# Nanobody swaps at the interface with mycobactin synthase protein K

The target, mycobactin synthase protein K from Mycobacteriaceae: MIGSWHGTDGGYLELYWAAKDLISHYYDADPYDLGLHAAIADLSKVNRGFGPLLLPRIVASVFANEPRCRRIMFDPDHRNTATRRLCEWAGCKFLGEHDTTNRRMALYALEAPTTAA

The starting nanobody, numbered sequentially along its chain: QVQLVESGGGLVQAGDSLTLSCAASGRTDIIRIIGWFRQHPGKEREFVASIDLFFGTLYYADSVKGRFTISRDDVKNMVYLQMNSLKPEDTAVYYCAAGTRAGTGRTTGEYDYWGQGTQVTVSS

Backbone model:
Amino acid sequence: MIGSWHGTDGGYLELYWAAKDLISHYYDADPYDLGLHAAIADLSKVNRGFGPLLLPRIVASVFANEPRCRRIMFDPDHRNTATRRLCEWAGCKFLGEHDTTNRRMALYALEAPTTAA
Amino acid sequence: QVQLVESGGGLVQAGDSLTLSCAASGRTDIIRIIGWFRQHPGKEREFVASIDLFFGTLYYADSVKGRFTISRDDVKNMVYLQMNSLKPEDTAVYYCAAGTRAGTGRTTGEYDYWGQGTQVTVSS
């Protein structure tokens, strides 16, 4: 279930299994956790109106298409303040900054909503 | 930084319907939750309904469930409160509020920005 997508504004989206990625070495990964990489400029440019709108649509689609996934992981570079603010706005749990082999990342987990009406 | 303006209030008869609108302007990109509160004369503001703009989750006070519906229009930066089957006890000043943090939106402390209020009066 790993894929990539190129947006209309030159954006980029990549979906991958977090448990099989390097980031799994830095937290207690679930086998069905998914990781999401997206070009930051796309998220900030297309998120208009009431808060960022593209990220919620992507997140909703991921959870709907993979019901076993209970968390989506984000690992922006620690200096990427725009993406870190988006993670905070989305309500992600911050899992610390970690040095990897080629960068220092800020690790965030967005949990699937638990509330039903 | 965020401005909220309510509209659509007025005088109606019991059983009527009314739609309130909340227009948001300014830094609307930071808004995470929008809520409606109401204040009866001599009382504190009470929760009516809220929407989480990230997950789309809707919350309602028990007293309005089944009668009121909160919805949004992201293109117009509007949030609506559709009020059906209105009762005299729904008479209050209705406030729109916006918060920047995740939450159910049931408490006033979750909100950083408030509108001026719009009067709804339901006559018997």
């Amino acid at each position: 279930m790993i894929g990539s997508w190129h947006g209309t504004d030159g954006g980029y989206l990549e979906l991958y299994w977090a448990a099989k990625d390097l980031i799994s070495h830095y937290y207690d990964a679930d086998p069905y956790d998914l990781g999401l990489h997206a070009a930051i400029a796309d998220l900030s440019k297309v998120n208009r109106g009431f808060g960022p709108l593209l990220l919620p649509r992507i997140v909703a689609s991921v959870f709907a298409n993979e019901p076993r996934c209970r968390r989506i992981m984000f690992d922006p570079d620690h200096r990427n303040t725009a993406t870190r603010r988006l993670c905070e706005w989305a309500g992600c749990k911050f899992l610390g900054e970690h040095d990897t082999t080629n960068r220092r990342m800020a690790l965030y987990a967005l949990e699937a909503p638990t509330t039903a009406a | 930084q965020v401005q909220l303006v309510e509209s659509g209030g007025g005088l109606v008869q019991a059983g009527d319907s009314l739609t309130l609108s909340c227009a948001a302007s300014g830094r609307t990109d930071i808004i995470r939750i929008i809520g409606w509160f109401r204040q009866h004369p001599g009382k504190e503001r009470e929760f009516v309904a809220s929407i989480d703009l990230f997950f789309g989750t809707l919350y309602y006070a028990d007293s309005v469930k089944g009668r009121f519906t909160i919805s949004r229009d992201d293109v117009k930066n509007m949030v609506y409160l559709q009020m059906n089957s209105l009762k005299p006890e729904d008479t209050a000043v209705y406030y729109c509020a916006a918060g920047t943090r995740a939450g159910t939106g049931r408490t006033t402390g979750e909100y950083d920005y408030w509108g001026q209020g719009t009067q709804v009066t339901v006559s018997s």

None of these binders was made or assayed, and every structure and binding outcome described here is a computed prediction.

## The binder's CDR loops

The first trial swapped I to K at position 30 and R to Q at position 32, both in CDR1. The starting design could not be placed reliably on the target, so neither old residue had assignable contacts. Under these swaps, predicted binding to the target was worse. The variant also lacked a dependable placement, leaving no contacts to explain the decline. The starting design remained the running best.

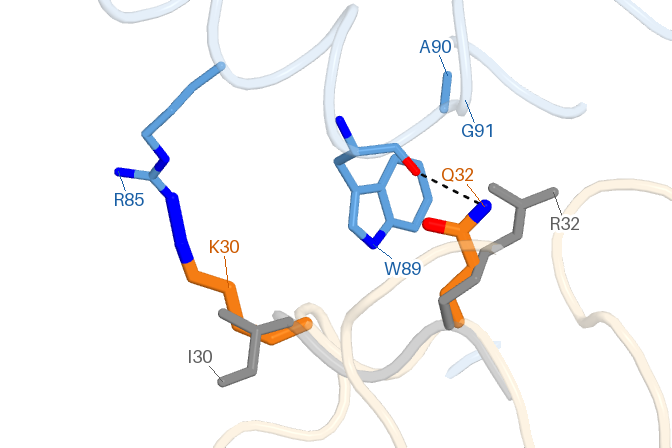
Binder swaps I to K at 30 and R to Q at 32, with old side chains gray, new ones orange, and target R85, W89, A90 and G91 blue. In every panel, a dashed line is a polar contact in that particular model; a bond that most other predictions lack is treated as absent in the text.

The second trial swapped L to T at position 58 in CDR2 and A to K at position 102 in CDR3, again with no known partners for the old residues. What the pair produced in the model was essentially unaltered binding. The binder's position stayed uncertain, and neither swap was kept.

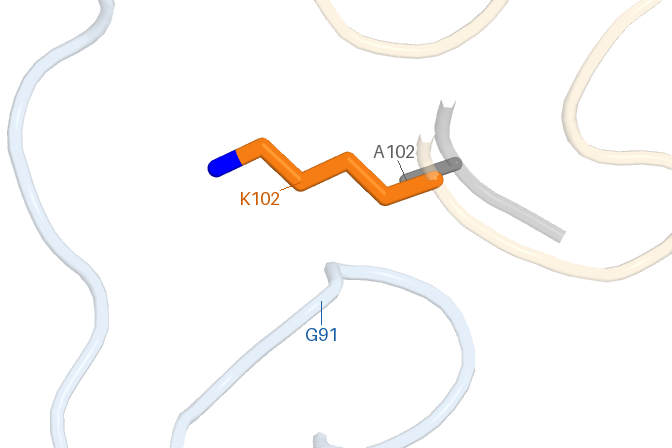
The binder's A to K swap at 102, with target G91.

The third trial swapped D to Y at position 29 in CDR1 and F to W at position 55 in CDR2, whose original contacts were likewise unknown. With these swaps, the predicted affinity for the target rose, and the variant became the running best. A defined complex emerged in which binder W55 lay against target V59, F63, L110 and P113, while binder Y29 grazed target N47, G49 and W89. The larger indole plausibly suited that nonpolar patch, although the trial did not separate the two swaps.

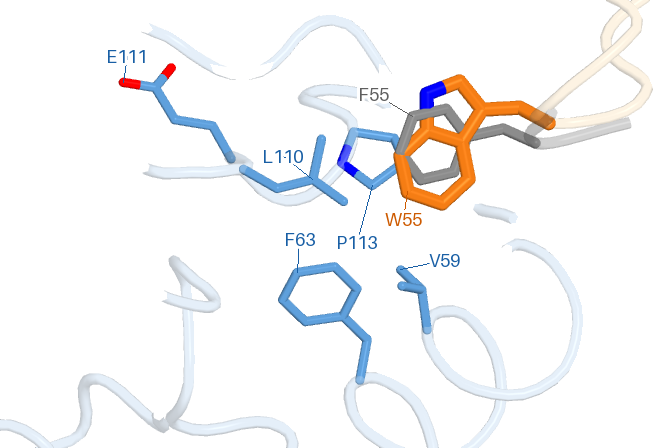
The binder's F to W swap at 55, with target V59, F63, L110, E111 and P113.

## The target surface around V59 and W89

The fourth trial swapped R to Y at position 32 and F to K at position 54 in CDR2. Binder R32 had hydrogen-bonded to the backbone of target W89 and A90, and binder F54 had rested on target L55, P56, V59, W89, A90 and L110. Under these swaps, modelled binding was far worse, and both were dropped. The binder no longer had a credible placement. Losing arginine's hydrogen-bond donors or putting a charge on a hydrophobic surface could each have been responsible.

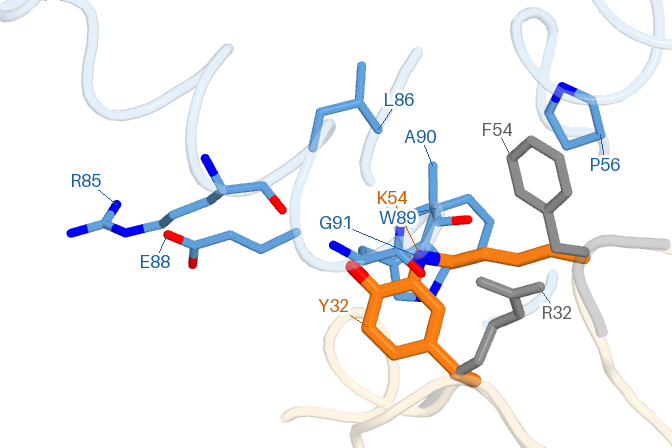
Binder swaps R to Y at 32 and F to K at 54, laid onto the earlier design's pose, with target P56, R85, L86, W89 and A90.

The fifth trial swapped W to L at position 55, where the tryptophan had covered target V59, F63, L110 and P113. What this produced was far weaker predicted binding, and binder W55 stayed. No reliable complex remained. Since leucine is also nonpolar, the site probably required a broad side chain as well as a hydrophobic one.

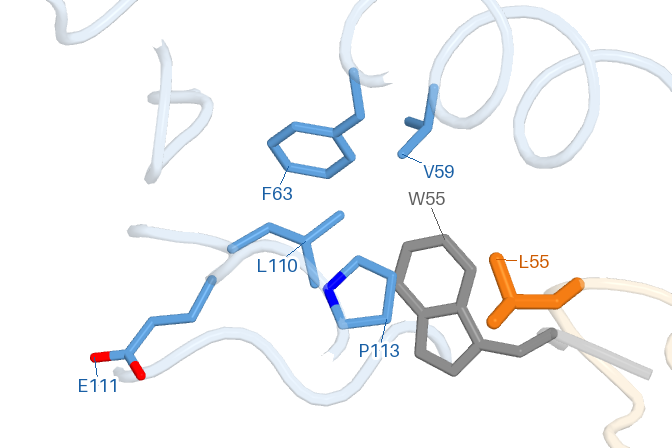
The binder's W to L swap at 55, with target V59, F63, L110, E111 and P113.

## Around target F50

The sixth trial swapped Y to D at position 29 and I to W at position 31, both in CDR1. Binder Y29 had only brushed target N47, G49 and W89, whereas binder I31 had leaned on target F50 and hydrogen-bonded through its own backbone to target W89. With these swaps, the computed affinity stayed about where it was, and neither was kept. Binder D29 had no consistent partner, and binder W31 reproduced the isoleucine's contacts. A backbone hydrogen bond can survive a change of side chain, which may explain the tolerance at 31.

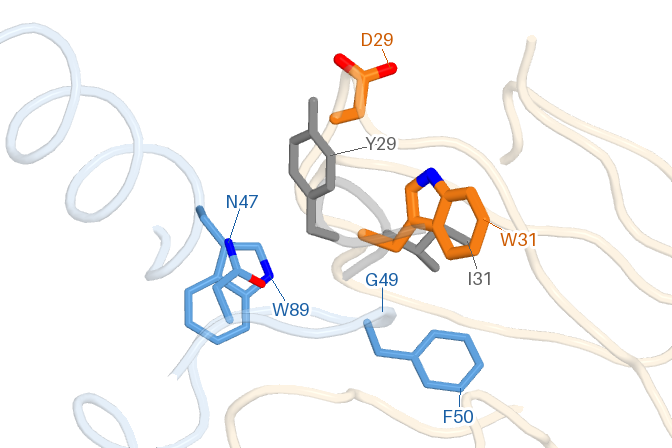
Binder swaps Y to D at 29 and I to W at 31, with target N47, G49, F50 and W89.

The seventh trial swapped T to A at position 28 in CDR1 and L to M at position 53 in CDR2. Binder T28 had skimmed target G49 and F50, and binder L53 had sat against that same phenylalanine. Under these swaps, predicted binding was better, and both entered the running best.

The binder shifted on the target, leaving its A28 without a steady partner and its M53 just reaching target P56. Binder A24 and I31 lost their packing on target F50, and binder N77 lost its hydrogen bond to that residue's backbone. These changes, mostly losses, did not explain the improvement.

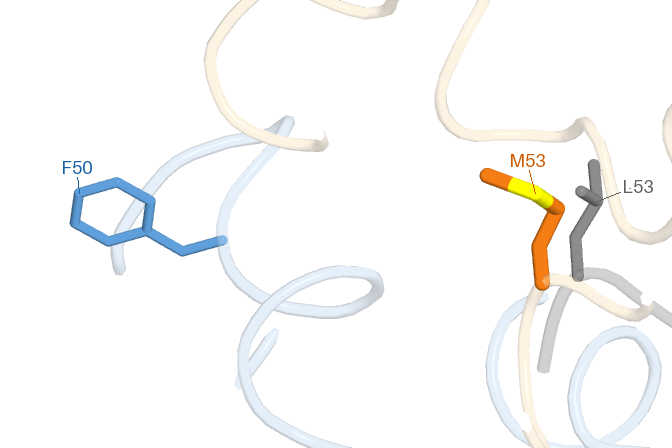
The binder's L to M swap at 53, with target F50.

## CDR1 and CDR2 against the target helices

The eighth trial swapped F to R at position 54, where the ring still contacted target L55, P56, V59, W89, A90 and L110. What this produced in the model was far weaker binding, and the swap was discarded. The variant could not be placed with confidence. Burying a guanidinium group among nonpolar residues, with no countercharge, was the likely cost.

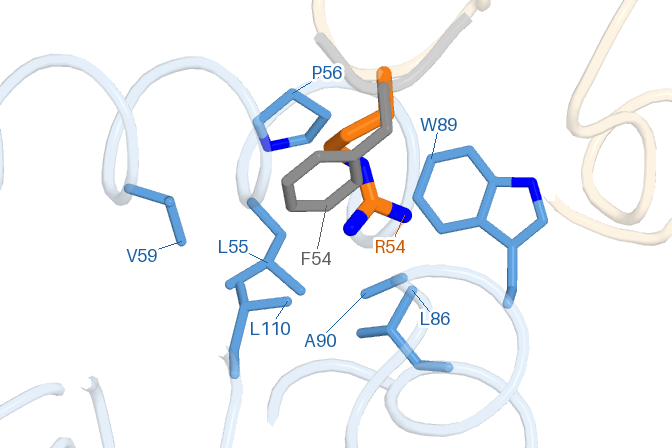
The binder's F to R swap at 54, laid onto the earlier design's pose, with target L55, P56, V59, W89, A90 and L110.

The ninth trial swapped F to Y at position 54 and W to I at position 55. Between them, the old rings had covered the hydrophobic surface that included target P56, V59, F63, W89 and L110. With these swaps, the predicted affinity fell steeply, and neither was retained. The defined binding arrangement disappeared. Isoleucine may have fallen short at 55 as leucine had, and the tyrosine hydroxyl may have been hard to bury, but their effects could not be separated.

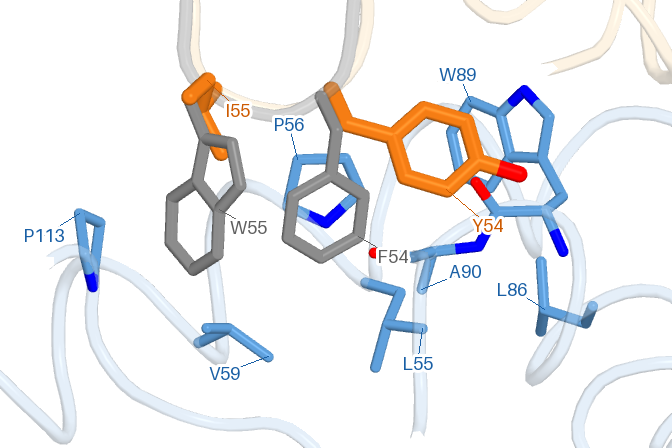
Binder swaps F to Y at 54 and W to I at 55, laid onto the earlier design's pose, with target L55, P56, V59, W89, A90 and P113.

The tenth trial swapped F to V at position 54, removing the ring from its seat around target P56, V59, W89 and A90. Under this swap, computed binding was far worse, and the running best was unchanged. Again no trustworthy placement was found. Valine is nonpolar but short and branched close to the backbone, so it probably could not reach across the site.

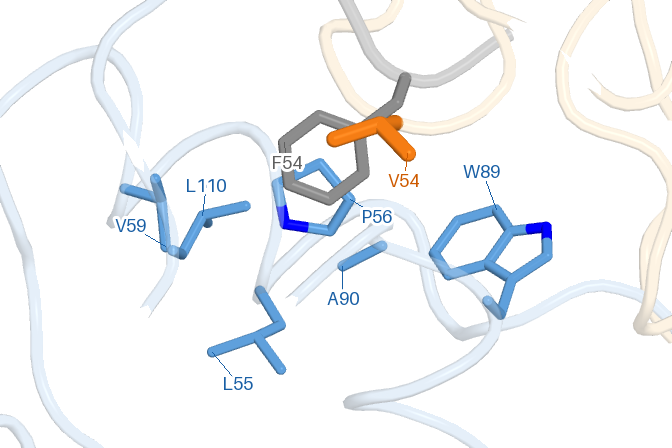
The binder's F to V swap at 54, with target L55, P56, V59, W89, A90 and L110.

The eleventh trial swapped R to P at position 32. The arginine had lain against target W89 while hydrogen-bonding to the backbone of target W89 and A90. What the swap produced was far weaker predicted binding, so arginine stayed. The variant had no settled position on the target. Proline cannot donate those hydrogen bonds, and its rigid ring may also have distorted CDR1.

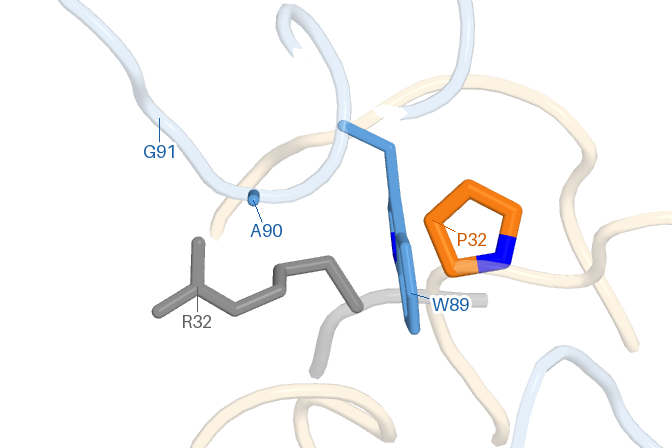
The binder's R to P swap at 32, with target W89, A90 and G91.

The twelfth trial swapped Y to D at position 29 and W to Y at position 55. Binder Y29 had lightly touched target R48, G49, P52 and W89, and binder W55 had spanned target V59, F63, L110 and P113. With these swaps, the modelled affinity fell, and both were set aside.

The binder shifted, and its Y55 retained only target P113. Binder D29 formed a backbone-to-backbone hydrogen bond with target G49, and binder A24, A28 and M53 settled onto target F50. These gains apparently did not offset the reduced coverage at 55, though neither swap was tried alone.

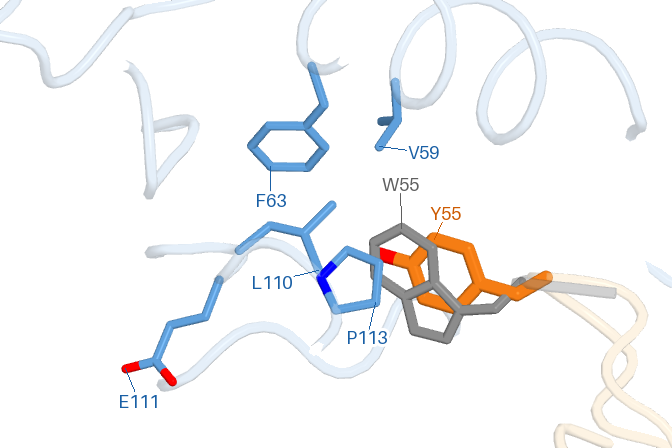
The binder's W to Y swap at 55, with target V59, F63, L110, E111 and P113.

The thirteenth trial swapped F to M at position 54, replacing the ring that contacted target L55, P56, V59, W89, A90 and L110. Under this swap, predicted binding was better, and the variant became the running best.

Binder M54 kept target P56, V59, W89 and A90 but gave up target L55 and L110. Elsewhere, binder A24 and I31 regained target F50, and the backbone of binder Y29 hydrogen-bonded to that of target G49. Methionine is uncharged, unlike lysine and arginine, longer than valine, and without tyrosine's hydroxyl. Its flexibility may have let it fill the site while allowing CDR1 to sit closer than phenylalanine had.

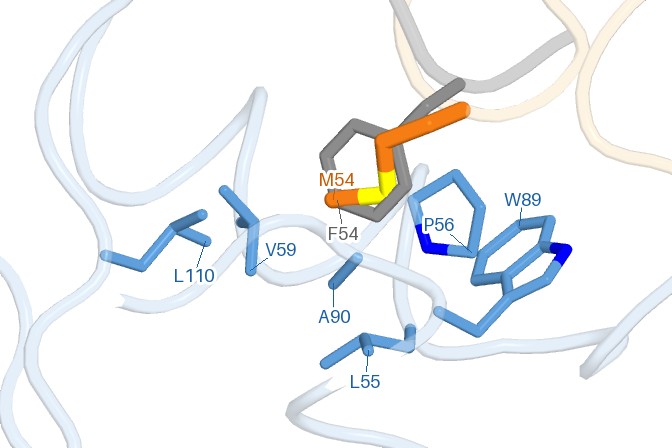
The binder's F to M swap at 54, with target L55, P56, V59, W89, A90 and L110.

## The target loop from N47 to L53

The fourteenth trial swapped I to V at position 34 in CDR1, where the isoleucine had made only glancing contact with target F50. What this produced was much tighter predicted binding, and the swap joined the running best.

Binder V34 packed against target F50, binder A28 gained a backbone-to-backbone hydrogen bond with target G51, and D74 in the binder's framework formed a salt bridge with target R57. Binder N77 lost its packing on target F50. Trimming the side chain by a carbon may have let that ring settle deeper, bringing the polar partners within reach.

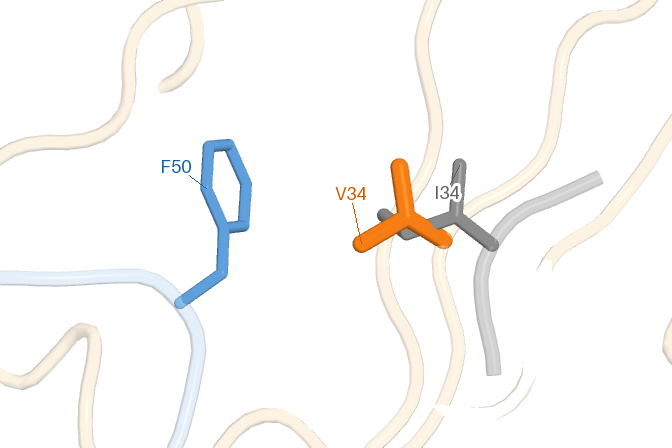
The binder's I to V swap at 34, with target F50.

The fifteenth trial swapped Y to E at position 29, where the tyrosine by then rested on target N47. With this swap, the expected affinity stayed roughly where it was, and tyrosine was retained. Binder E29 made the same contact, suggesting that this position did not need an aromatic ring.

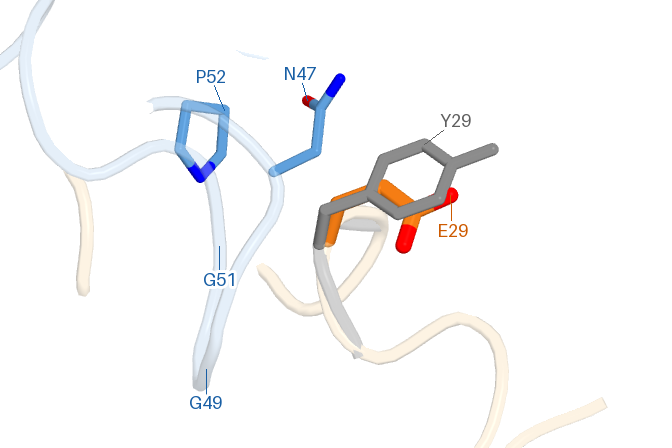
The binder's Y to E swap at 29, with target N47, G49, G51 and P52.

The sixteenth trial swapped M to W at position 53, where the methionine had come to lie against target F50. Under this swap, predicted binding was worse, and methionine was kept. Binder W53 contacted target W89 instead, and binder Y29 moved from target N47 to target G49. Binder A24 lost target F50, and binder A28 lost its hydrogen bond to target G51. The bulky indole probably disturbed the seating of the target loop.

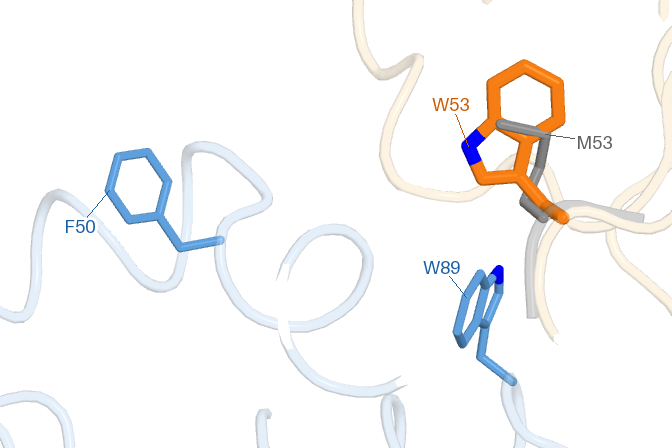
The binder's M to W swap at 53, with target F50 and W89.

## The whole interface

The best design overall came from the fourteenth trial and carried T to A at 28, D to Y at 29, I to V at 34, L to M at 53, F to M at 54 and F to W at 55. Its interface was modelled with confidence, and its predicted binding was far better than that of the starting design.

Final sequence: QVQLVESGGGLVQAGDSLTLSCAASGRAYIIRIVGWFRQHPGKEREFVASIDMMWGTLYYADSVKGRFTISRDDVKNMVYLQMNSLKPEDTAVYYCAAGTRAGTGRTTGEYDYWGQGTQVTVSS

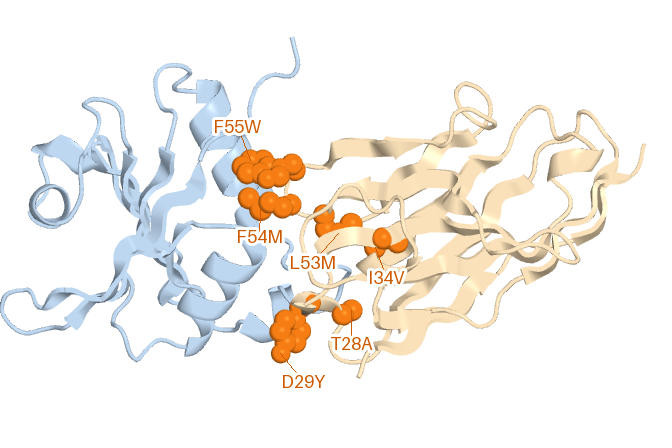
The final complex, with the target pale blue, the binder pale orange and side chains that differ from the start as orange spheres.

The predictions favored a hydrophobic pair in the binder's CDR2: a long, nonpolar side chain at 54, preferably methionine, against target P56, V59, W89 and A90, and tryptophan at 55 against target V59, F63, L110 and P113. In CDR1 they favored arginine at 32, hydrogen-bonded to the backbone of target W89. Target F50 was best accommodated by nonpolar binder residues at 24, 31, 34, 53 and 79, with valine strongly preferred to isoleucine at 34. That fit came with a backbone hydrogen bond between binder A28 and target G51 and a salt bridge between binder D74 and target R57. Binder positions 29 and 31 appeared more tolerant of change.

The predictions disfavored charged or short side chains at binder position 54, smaller replacements for tryptophan at 55, tryptophan at 53, and replacing arginine at 32, most clearly with proline.